Client: The target is dihydrodipicolinate reductase from Alphaproteobacteria, with this sequence: MRAILALVLSLALGNPAFAEGFAQITERDRFVSLIEGRDLTRFGITLNVTPDGRIKGRAFGRDVTGAWRWNGGYFCRDLYWGQMDLGPNCQAVRVQGSTLRFISDQGQGQFADLQLR

My starting binder is a 126-residue nanobody: EVQLVESGGGVVQPGGSLRLSCAASGFLSDKDGLYWYRQAAGIERELIASIFGEDFTFYVKSVKGRFTISRDNSENTMYLQMNSLRAEDTGLYYCAKSKFSVDDDDEPFDEDNLYWGQGTLVTVSS

Predicted structure:
């Protein structure tokens, strides 16, 4: 295990713009305000998540298609990667700057970070 | 030319576990797509798991939650951990690796652009 240096010498009075943590998004309108008009991207992935509940894009050479809804504070989606049915999942969504973190299994699972562009 | 060699297949009872390994003859990088396919008797080979970069994974619904794909680039090896095995998981399991970098969002996926292993047999029976 790596020693985590909890040396927060510079934080005595943090400006909110310098906060390092991800803030959880629990309201649909807040989520929509972030994704509307922008793509979510990372290495090998470009996705468009639209306010009307659709997901489309490409990942690693295959089309991504799907649908989403906001349910109980979570982003719940069905996805296909090409013809592969990825099955449904409800994800906790967190934001830091232009990064959205999607955490599977209502925040209990693995996560992926995507950049708003 | 990259060679891929699977190992770890065998006979296991329902509910059991196996870990498959796939050793590559060349370096693995985060720009490689790494895949596991399976082929049951009389059925076309199906993609069941893939990993891109460090930990960006896709699983077909029938194995999600039971199977875990992983990679160890320092050992040039990918893995498939298979838990809670069922009779329908019986088949020949192949690893595959992309021939080209997978970071180009305009390049269509094509199984002809994969290197393939020889397959390792998994039999789930009581």
């Amino acid at each position: 295990m790596r020693a985590i240096l909890a040396l927060v010498l510079s934080l005595a009075l943090g400006n909110p713009a310098f906060a390092e943590g991800f803030a959880q998004i629990t309201e649909r309108d807040r989520f929509v305000s972030l994704i509307e008009g922008r793509d979510l991207t990372r290495f090998g992935i470009t996705l468009n998540v639209t306010p009307d509940g659709r997901i489309k894009g490409r990942a690693f050479g295959r089309d991504v298609t799907g649908a989403w809804r906001w349910n109980g504070g979570y982003f719940c989606r069905d996805l296909y990667w090409g013809q592969m049915d990825l099955g449904p999942n409800c994800q906790a969504v967190r934001v830091q700057g232009s990064t959205l973190r999607f955490i599977s299994d209502q925040g209990q699972g693995q996560f992926a970070d995507l950049q708003l562009r | 030319e990259v060679q891929l060699v699977e190992s770890g297949g065998g006979v296991v009872q329902p509910g059991g576990s196996l870990r498959l390994s796939c050793a590559a003859s060349g370096f693995l990088s985060d720009k490689d797509g790494l895949y596991w396919y399976r082929q049951a008797a009389g059925i076309e080979r199906e993609l069941i798991a893939s990993i891109f970069g460090e930990d960006f994974t896709f699983y077909v619904k029938s194995v999600k939650g039971r199977f875990t794909i992983s990679r160890d680039n320092s050992e040039n090896t990918m893995y498939l951990q298979m838990n809670s095995l069922r009779a329908e998981d019986t088949g020949l399991y192949y690893c595959a690796k992309s021939k080209f970098s997978v970071d180009d969002d305009d390049e269509p996926f094509d199984e002809d652009n994969l290197y393939w292993g020889q397959g390792t047999l998994v039999t789930v029976s009581s």

Where does it sit on the target?

Consultant: Its site spans strands and loops, where the target's hydrophobic F43, I45, F60, W81, M84 and L86 lie among the charged R42, R58, R62 and D85. All structures and binding outcomes here are computed predictions, not measurements. Numbering runs sequentially along each chain, with no antibody scheme.

Client: Should I prioritize D103E when choosing which binders to make?

Consultant: There is no particular reason to; predicted binding is about the same. The binder's D103, in CDR3, rests against target F43. Glutamate keeps the charge and the contact, and its extra length finds no new partner. The starting sequence remains our working design.

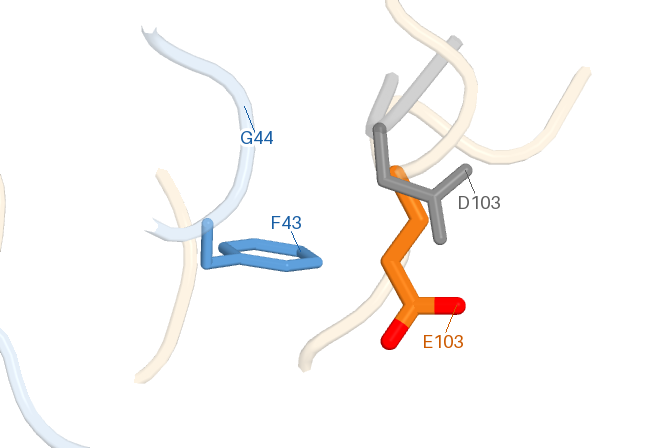
D103E beside target F43 and G44, with the old side chain gray, the new one orange and target residues blue. Here and below, any dashes link polar atoms that lie close in one sampled model; some don't hold up in repeat predictions, and the text doesn't count them.

Client: True or false: D103T would outperform the working design.

Consultant: False, the two are expected to roughly tie. Threonine also lies against target F43, which suggests that this contact does not need a negative charge. D103 stays.

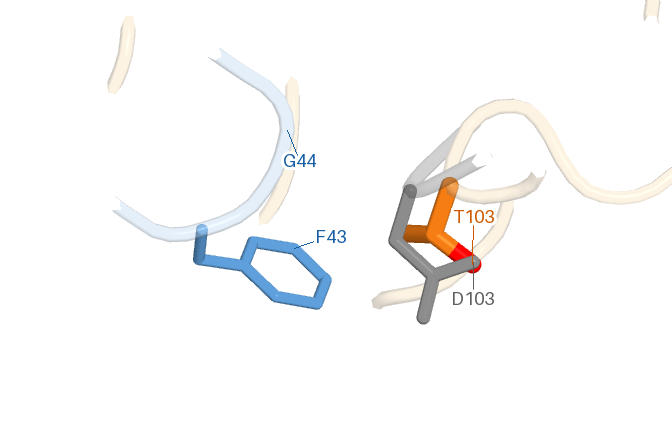
D103T with target F43 and G44.

Client: True or false: P108E strengthens binding.

Consultant: True, predicted binding improves. The CDR3 proline only grazes target R58 and G61, whereas glutamate forms a salt bridge with R58. Pairing with that positive charge is the likely benefit, though removing proline may also let the loop adjust. P108E enters the working design.

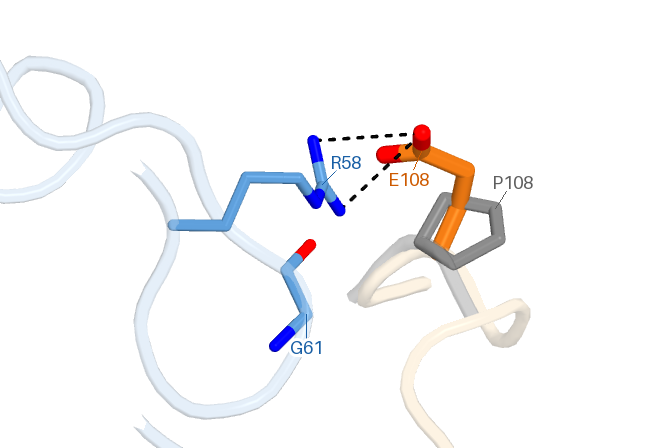
P108E with target R58 and G61.

Client: Is the L114A mutant better, worse or the same?

Consultant: Worse, by prediction. Neither residue at this CDR3 position keeps steady contact with the target, and a contact gained between binder L47 and target W81 does not explain the decline. Perhaps the larger side chain supports the loop's shape. We keep L114.

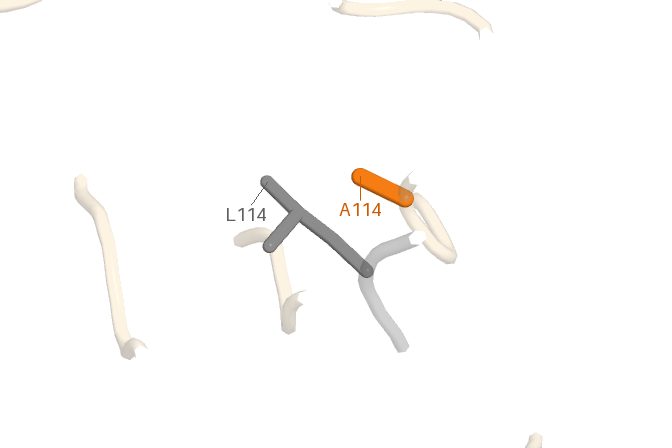
L114A, with no target residue near enough to draw.

Client: Should I prioritize F58L together with F109Y?

Consultant: Not especially; computed binding is about level. In CDR2, the binder's F58 touches target F60, W81 and L86, and leucine keeps W81 and L86. In CDR3, tyrosine preserves F109's backbone hydrogen bond to target G61 and its packing against G61 and R62. Binder L47 also picks up target W81. The pair seems tolerated, plausibly because position 58 stays hydrophobic, but neither change is carried forward.

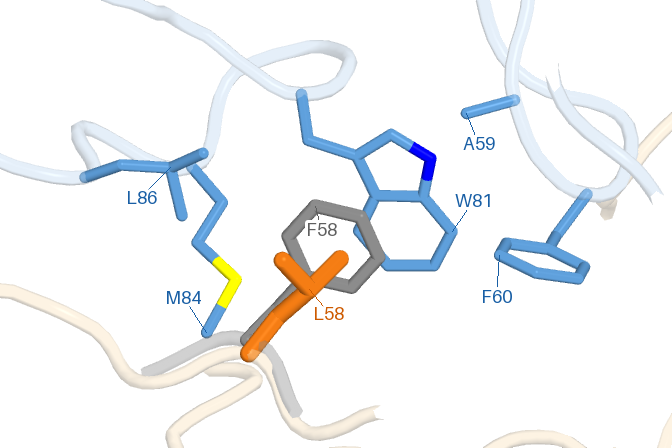
F58L with target A59, F60, W81, M84 and L86.

Client: True or false: S50F would beat the working design.

Consultant: False, it is predicted to underperform. The small CDR2 serine sits against target W81. Phenylalanine reaches both W81 and M84, and binder F109 now touches W81 too. However, binder F58 loses target F60 and W81, and binder K61 stops packing against target D85. The added ring probably crowds its neighbours out of place, so S50 stays.

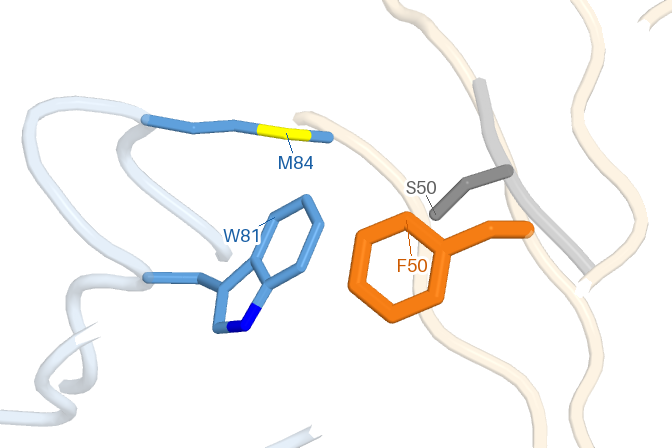
S50F with target W81 and M84.

Client: True or false: combining F52V and E107I strengthens binding.

Consultant: False; predicted binding is far weaker. In the working design, CDR2's F52 lies against target F60 and W81, while CDR3's E107 only brushes target R58 and G61. The mutant cannot be placed reliably on the target, so its contacts are unknown, and this pair alone cannot tell us which change is responsible. Neither is kept.

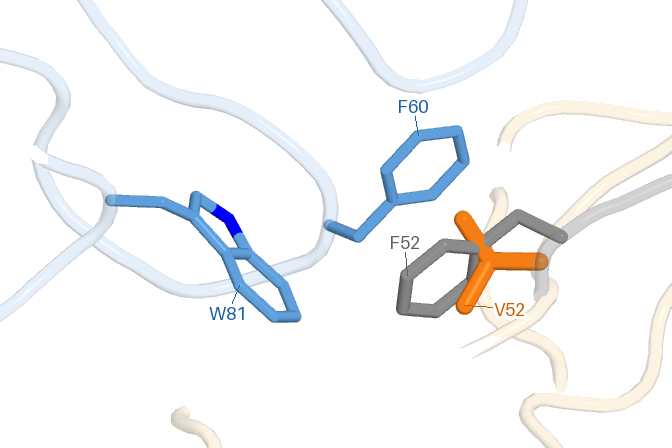
F52V in the double mutant, laid onto the earlier design's pose, with target F60 and W81.

Client: Is F52V alone better, worse or the same as the working design?

Consultant: Worse in the predictions, though less severely than the pair. Valine still touches target F60 but loses W81, suggesting that it takes the larger ring to span both aromatics. The comparison also implies that E107I adds to the damage, at least alongside V52. We retain F52.

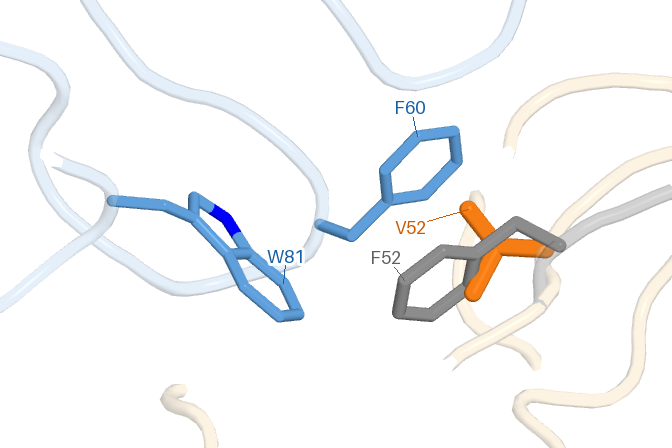
F52V with target F60 and W81.

Client: Should I put F56G high on my list?

Consultant: No, deprioritize it; modelled binding falls sharply. This CDR2 phenylalanine nestles against target R42, I45 and F60, and with glycine no dependable bound arrangement emerges. Glycine removes the side chain and makes the backbone more flexible, and either effect could contribute. The working design is unchanged.

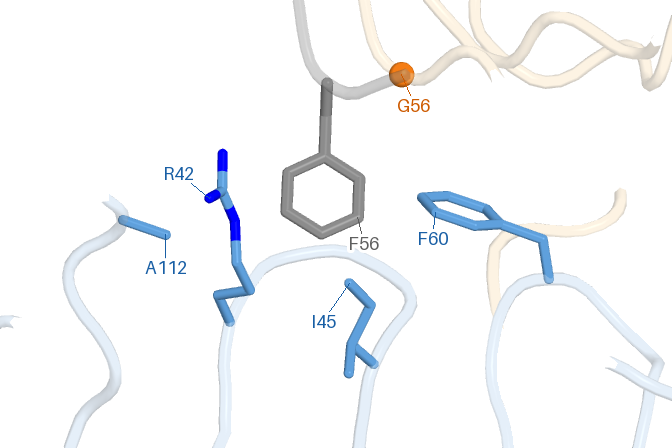
F56G with target R42, I45, F60 and A112.

Client: True or false: F109S would outperform the working design.

Consultant: False, the prediction is a near tie. Serine keeps the backbone hydrogen bond and packing with target G61. It trades the ring's packing against target R62 for hydrogen bonds to R62 and the backbone of F60. Elsewhere, binder Y37 hydrogen-bonds to target R62, the backbone of binder E107 bonds to target R58, and binder L47 meets target W81, while binder K61 loses its backbone bond to target D85. The gains and losses apparently cancel, and F109 stays.

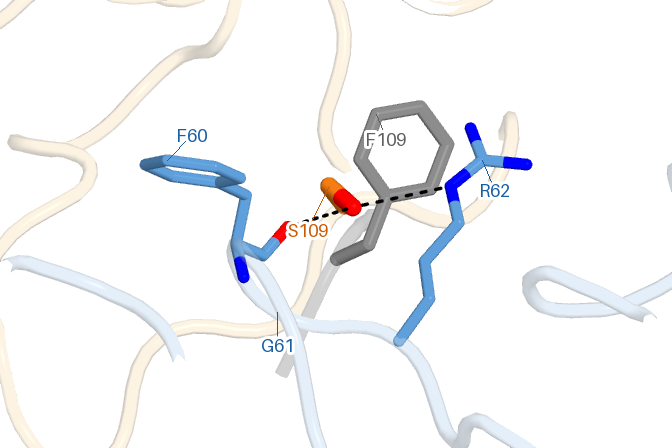
F109S with target F60, G61 and R62.

Client: True or false: F109H tightens binding.

Consultant: False; expected binding is essentially unchanged. Histidine retains the contacts with target G61, and a hydrogen bond from its backbone replaces the packing against target R62. Again binder Y37 bonds to R62, and binder K61 loses its backbone bond to target D85. A close approach between the positive binder K64 and target R77 also disappears. Every residue tried at 109 keeps the backbone bond to G61, which may explain the tolerance. We stay with F109.

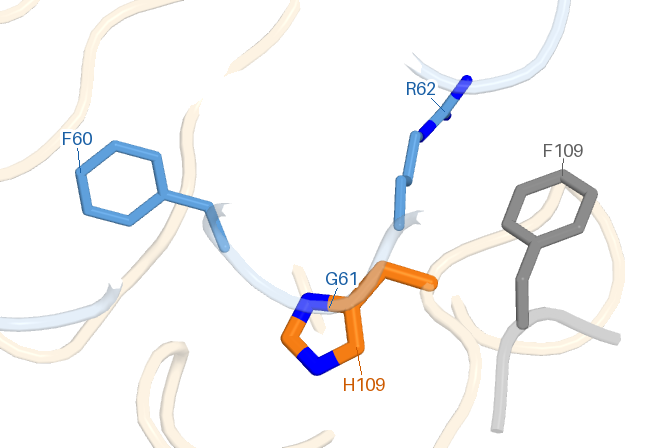
F109H with target F60, G61 and R62.

Client: How does E107D compare: better, worse or the same?

Consultant: About the same, as computed. Like glutamate, the shorter aspartate only skims target R58 and G61. Neither acid appears to contribute much there, and the change is not adopted.

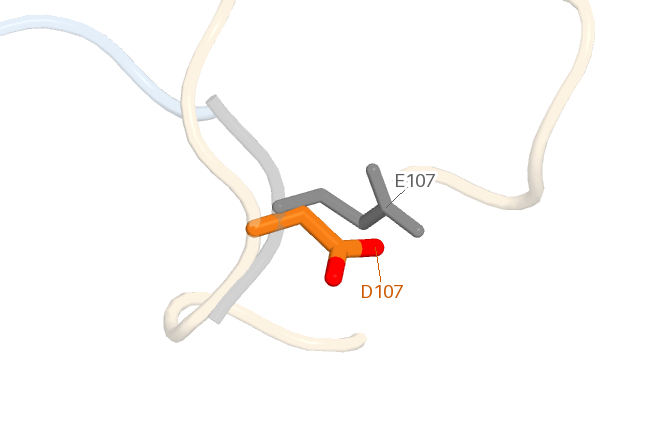
E107D, with no target residue close enough to show.

Client: Does F58H deserve priority?

Consultant: No; predicted binding drops steeply. The binder's F58 fits against target F60, W81 and L86, but the histidine mutant has no trustworthy placement. Since leucine is tolerated here alongside F109Y, I infer that this patch needs a hydrophobic partner more than a ring, and that histidine is too polar. F58 remains.

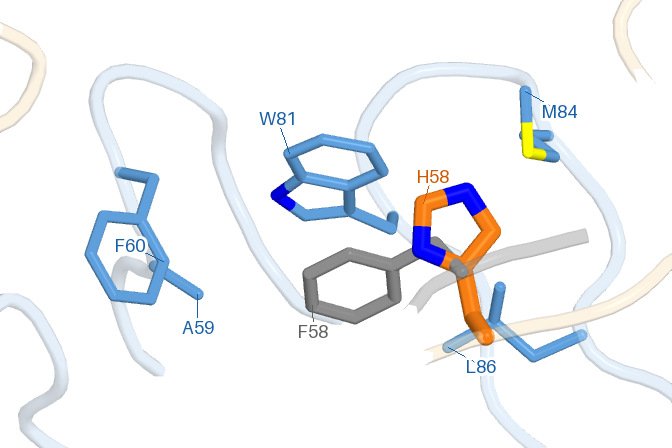
F58H with target A59, F60, W81, M84 and L86.

Client: True or false: E107Y would bind better than the working design.

Consultant: True, it is predicted to outperform it. Where glutamate hardly reaches target R58 and G61, tyrosine settles against F60 and G61, and binder L47 gains contact with target W81. A broad aromatic ring probably covers this surface better than either acid. Hydrophobicity alone may not suffice, given how isoleucine fares alongside F52V. The working design now carries P108E and E107Y.

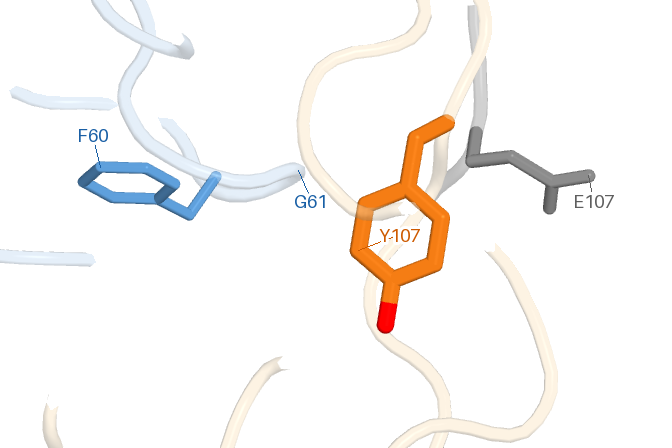
E107Y with target F60 and G61.

Client: True or false: F58Y with D103S strengthens binding.

Consultant: False; modelled binding gets much weaker. Beforehand, binder F58 contacts target F60, W81 and L86, and binder D103 contacts target F43. The mutant's position is too uncertain to read contacts from. I suspect the tyrosine's hydroxyl suits the hydrophobic patch poorly, since position 103 tolerates other substitutions, but neither change is examined alone. Both are dropped.

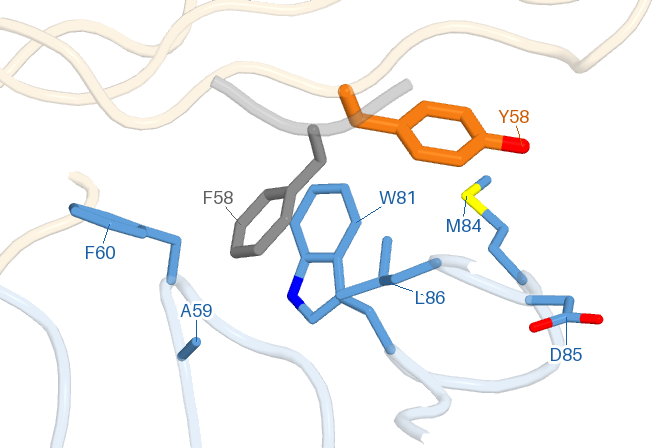
F58Y with target A59, F60, W81, M84, D85 and L86.

Client: Is the mutant with F56I and S101P better, worse or the same?

Consultant: Better, according to the predictions. Isoleucine at 56 keeps target R42 and F60 and touches F43 in place of I45, so a branched hydrophobic side chain can serve here. At 101, in CDR3, neither serine nor proline has a lasting target contact. Isoleucine might fit better, or proline might stiffen the loop usefully, but their effects cannot be separated. Both join the working design.

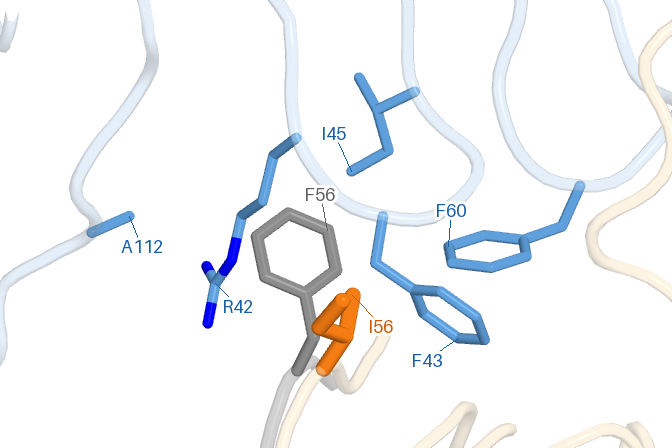
F56I with target R42, F43, I45, F60 and A112.

Client: Should I prioritize D55S?

Consultant: There is no clear reason to; predicted binding hardly moves. The CDR2 aspartate forms a salt bridge with target R42, while serine makes no stable contact. That bridge may be worth little overall, as can happen when water competes for both charges. We keep D55.

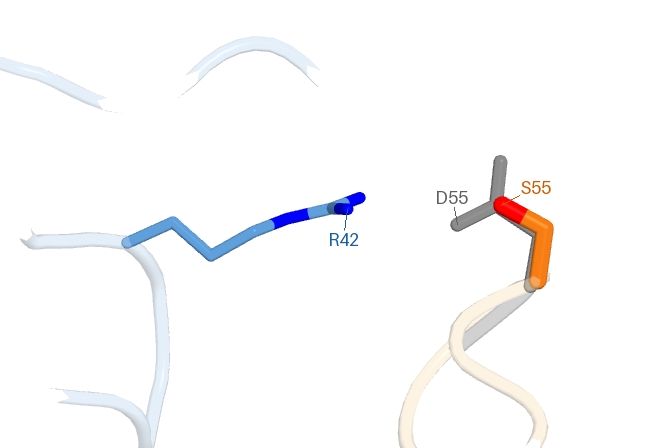
D55S with target R42.

Client: True or false: L114F would outperform the working design.

Consultant: True, it is expected to bind better. Like leucine, phenylalanine has no persistent target contact. Elsewhere, binder F109 gains packing against target W81, and binder K64 no longer sits close to the like-charged target R77. With alanine worse and phenylalanine better, bulk here may help indirectly by positioning CDR3. L114F is carried forward.

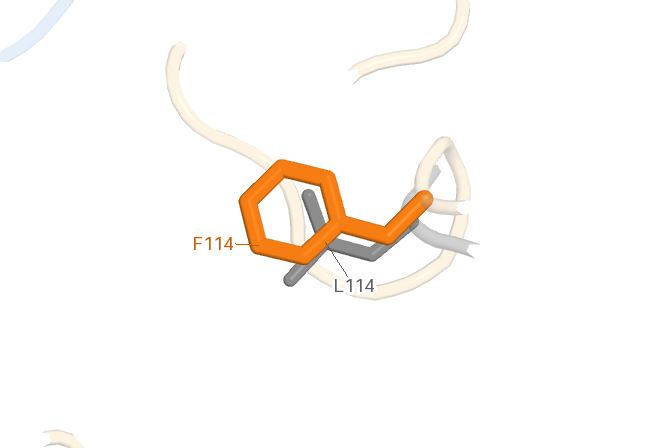
L114F, with no target residue within drawing range.

Client: Which design comes out best overall?

Consultant: The one carrying F56I, S101P, E107Y, P108E and L114F. It is predicted to bind far better than the start, and its interface is modelled with confidence. Its sequence is: EVQLVESGGGVVQPGGSLRLSCAASGFLSDKDGLYWYRQAAGIERELIASIFGEDITFYVKSVKGRFTISRDNSENTMYLQMNSLRAEDTGLYYCAKSKFPVDDDDYEFDEDNFYWGQGTLVTVSS

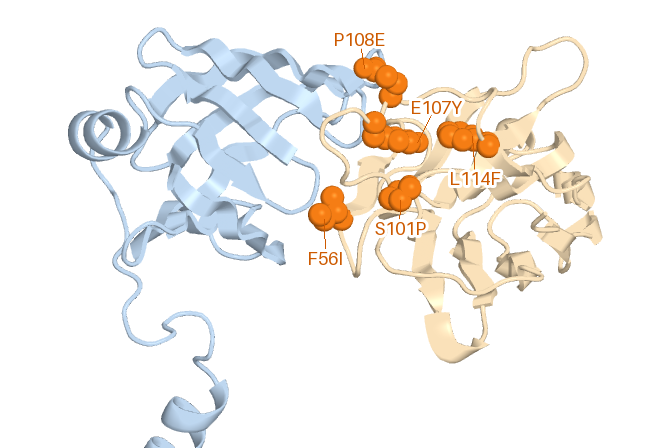
The whole final complex, with the target pale blue, the binder pale orange and side chains that differ from the start as orange spheres.

Client: So what does this target want from a binder?

Consultant: The predictions favor hydrophobic coverage of target F60 and W81, largely from CDR2. On the binder, that means phenylalanine at 52, a nonpolar residue such as phenylalanine or leucine at 58, and a small residue at 50 that leaves them room. Position 56 appears to need hydrophobic bulk against target R42, I45 and F60, and does best as isoleucine paired with proline at 101.

In CDR3, they favor tyrosine at 107 against target F60 and G61, glutamate at 108 opposite target R58, and a large hydrophobic residue at 114, away from direct contact. Position 109 accepts varied side chains while its backbone bonds to target G61, and positions 55 and 103 tolerate the single changes tried. In the framework, binder L47 and V60 cover target M84 and binder K61 pairs with target D85, though no mutant probes those positions.

The predictions argue against shrinking binder position 52 to valine, 56 to glycine or 114 to alanine, and against a bulky ring at 50. They also disfavor polar groups at 58, clearly for histidine and more tentatively for tyrosine.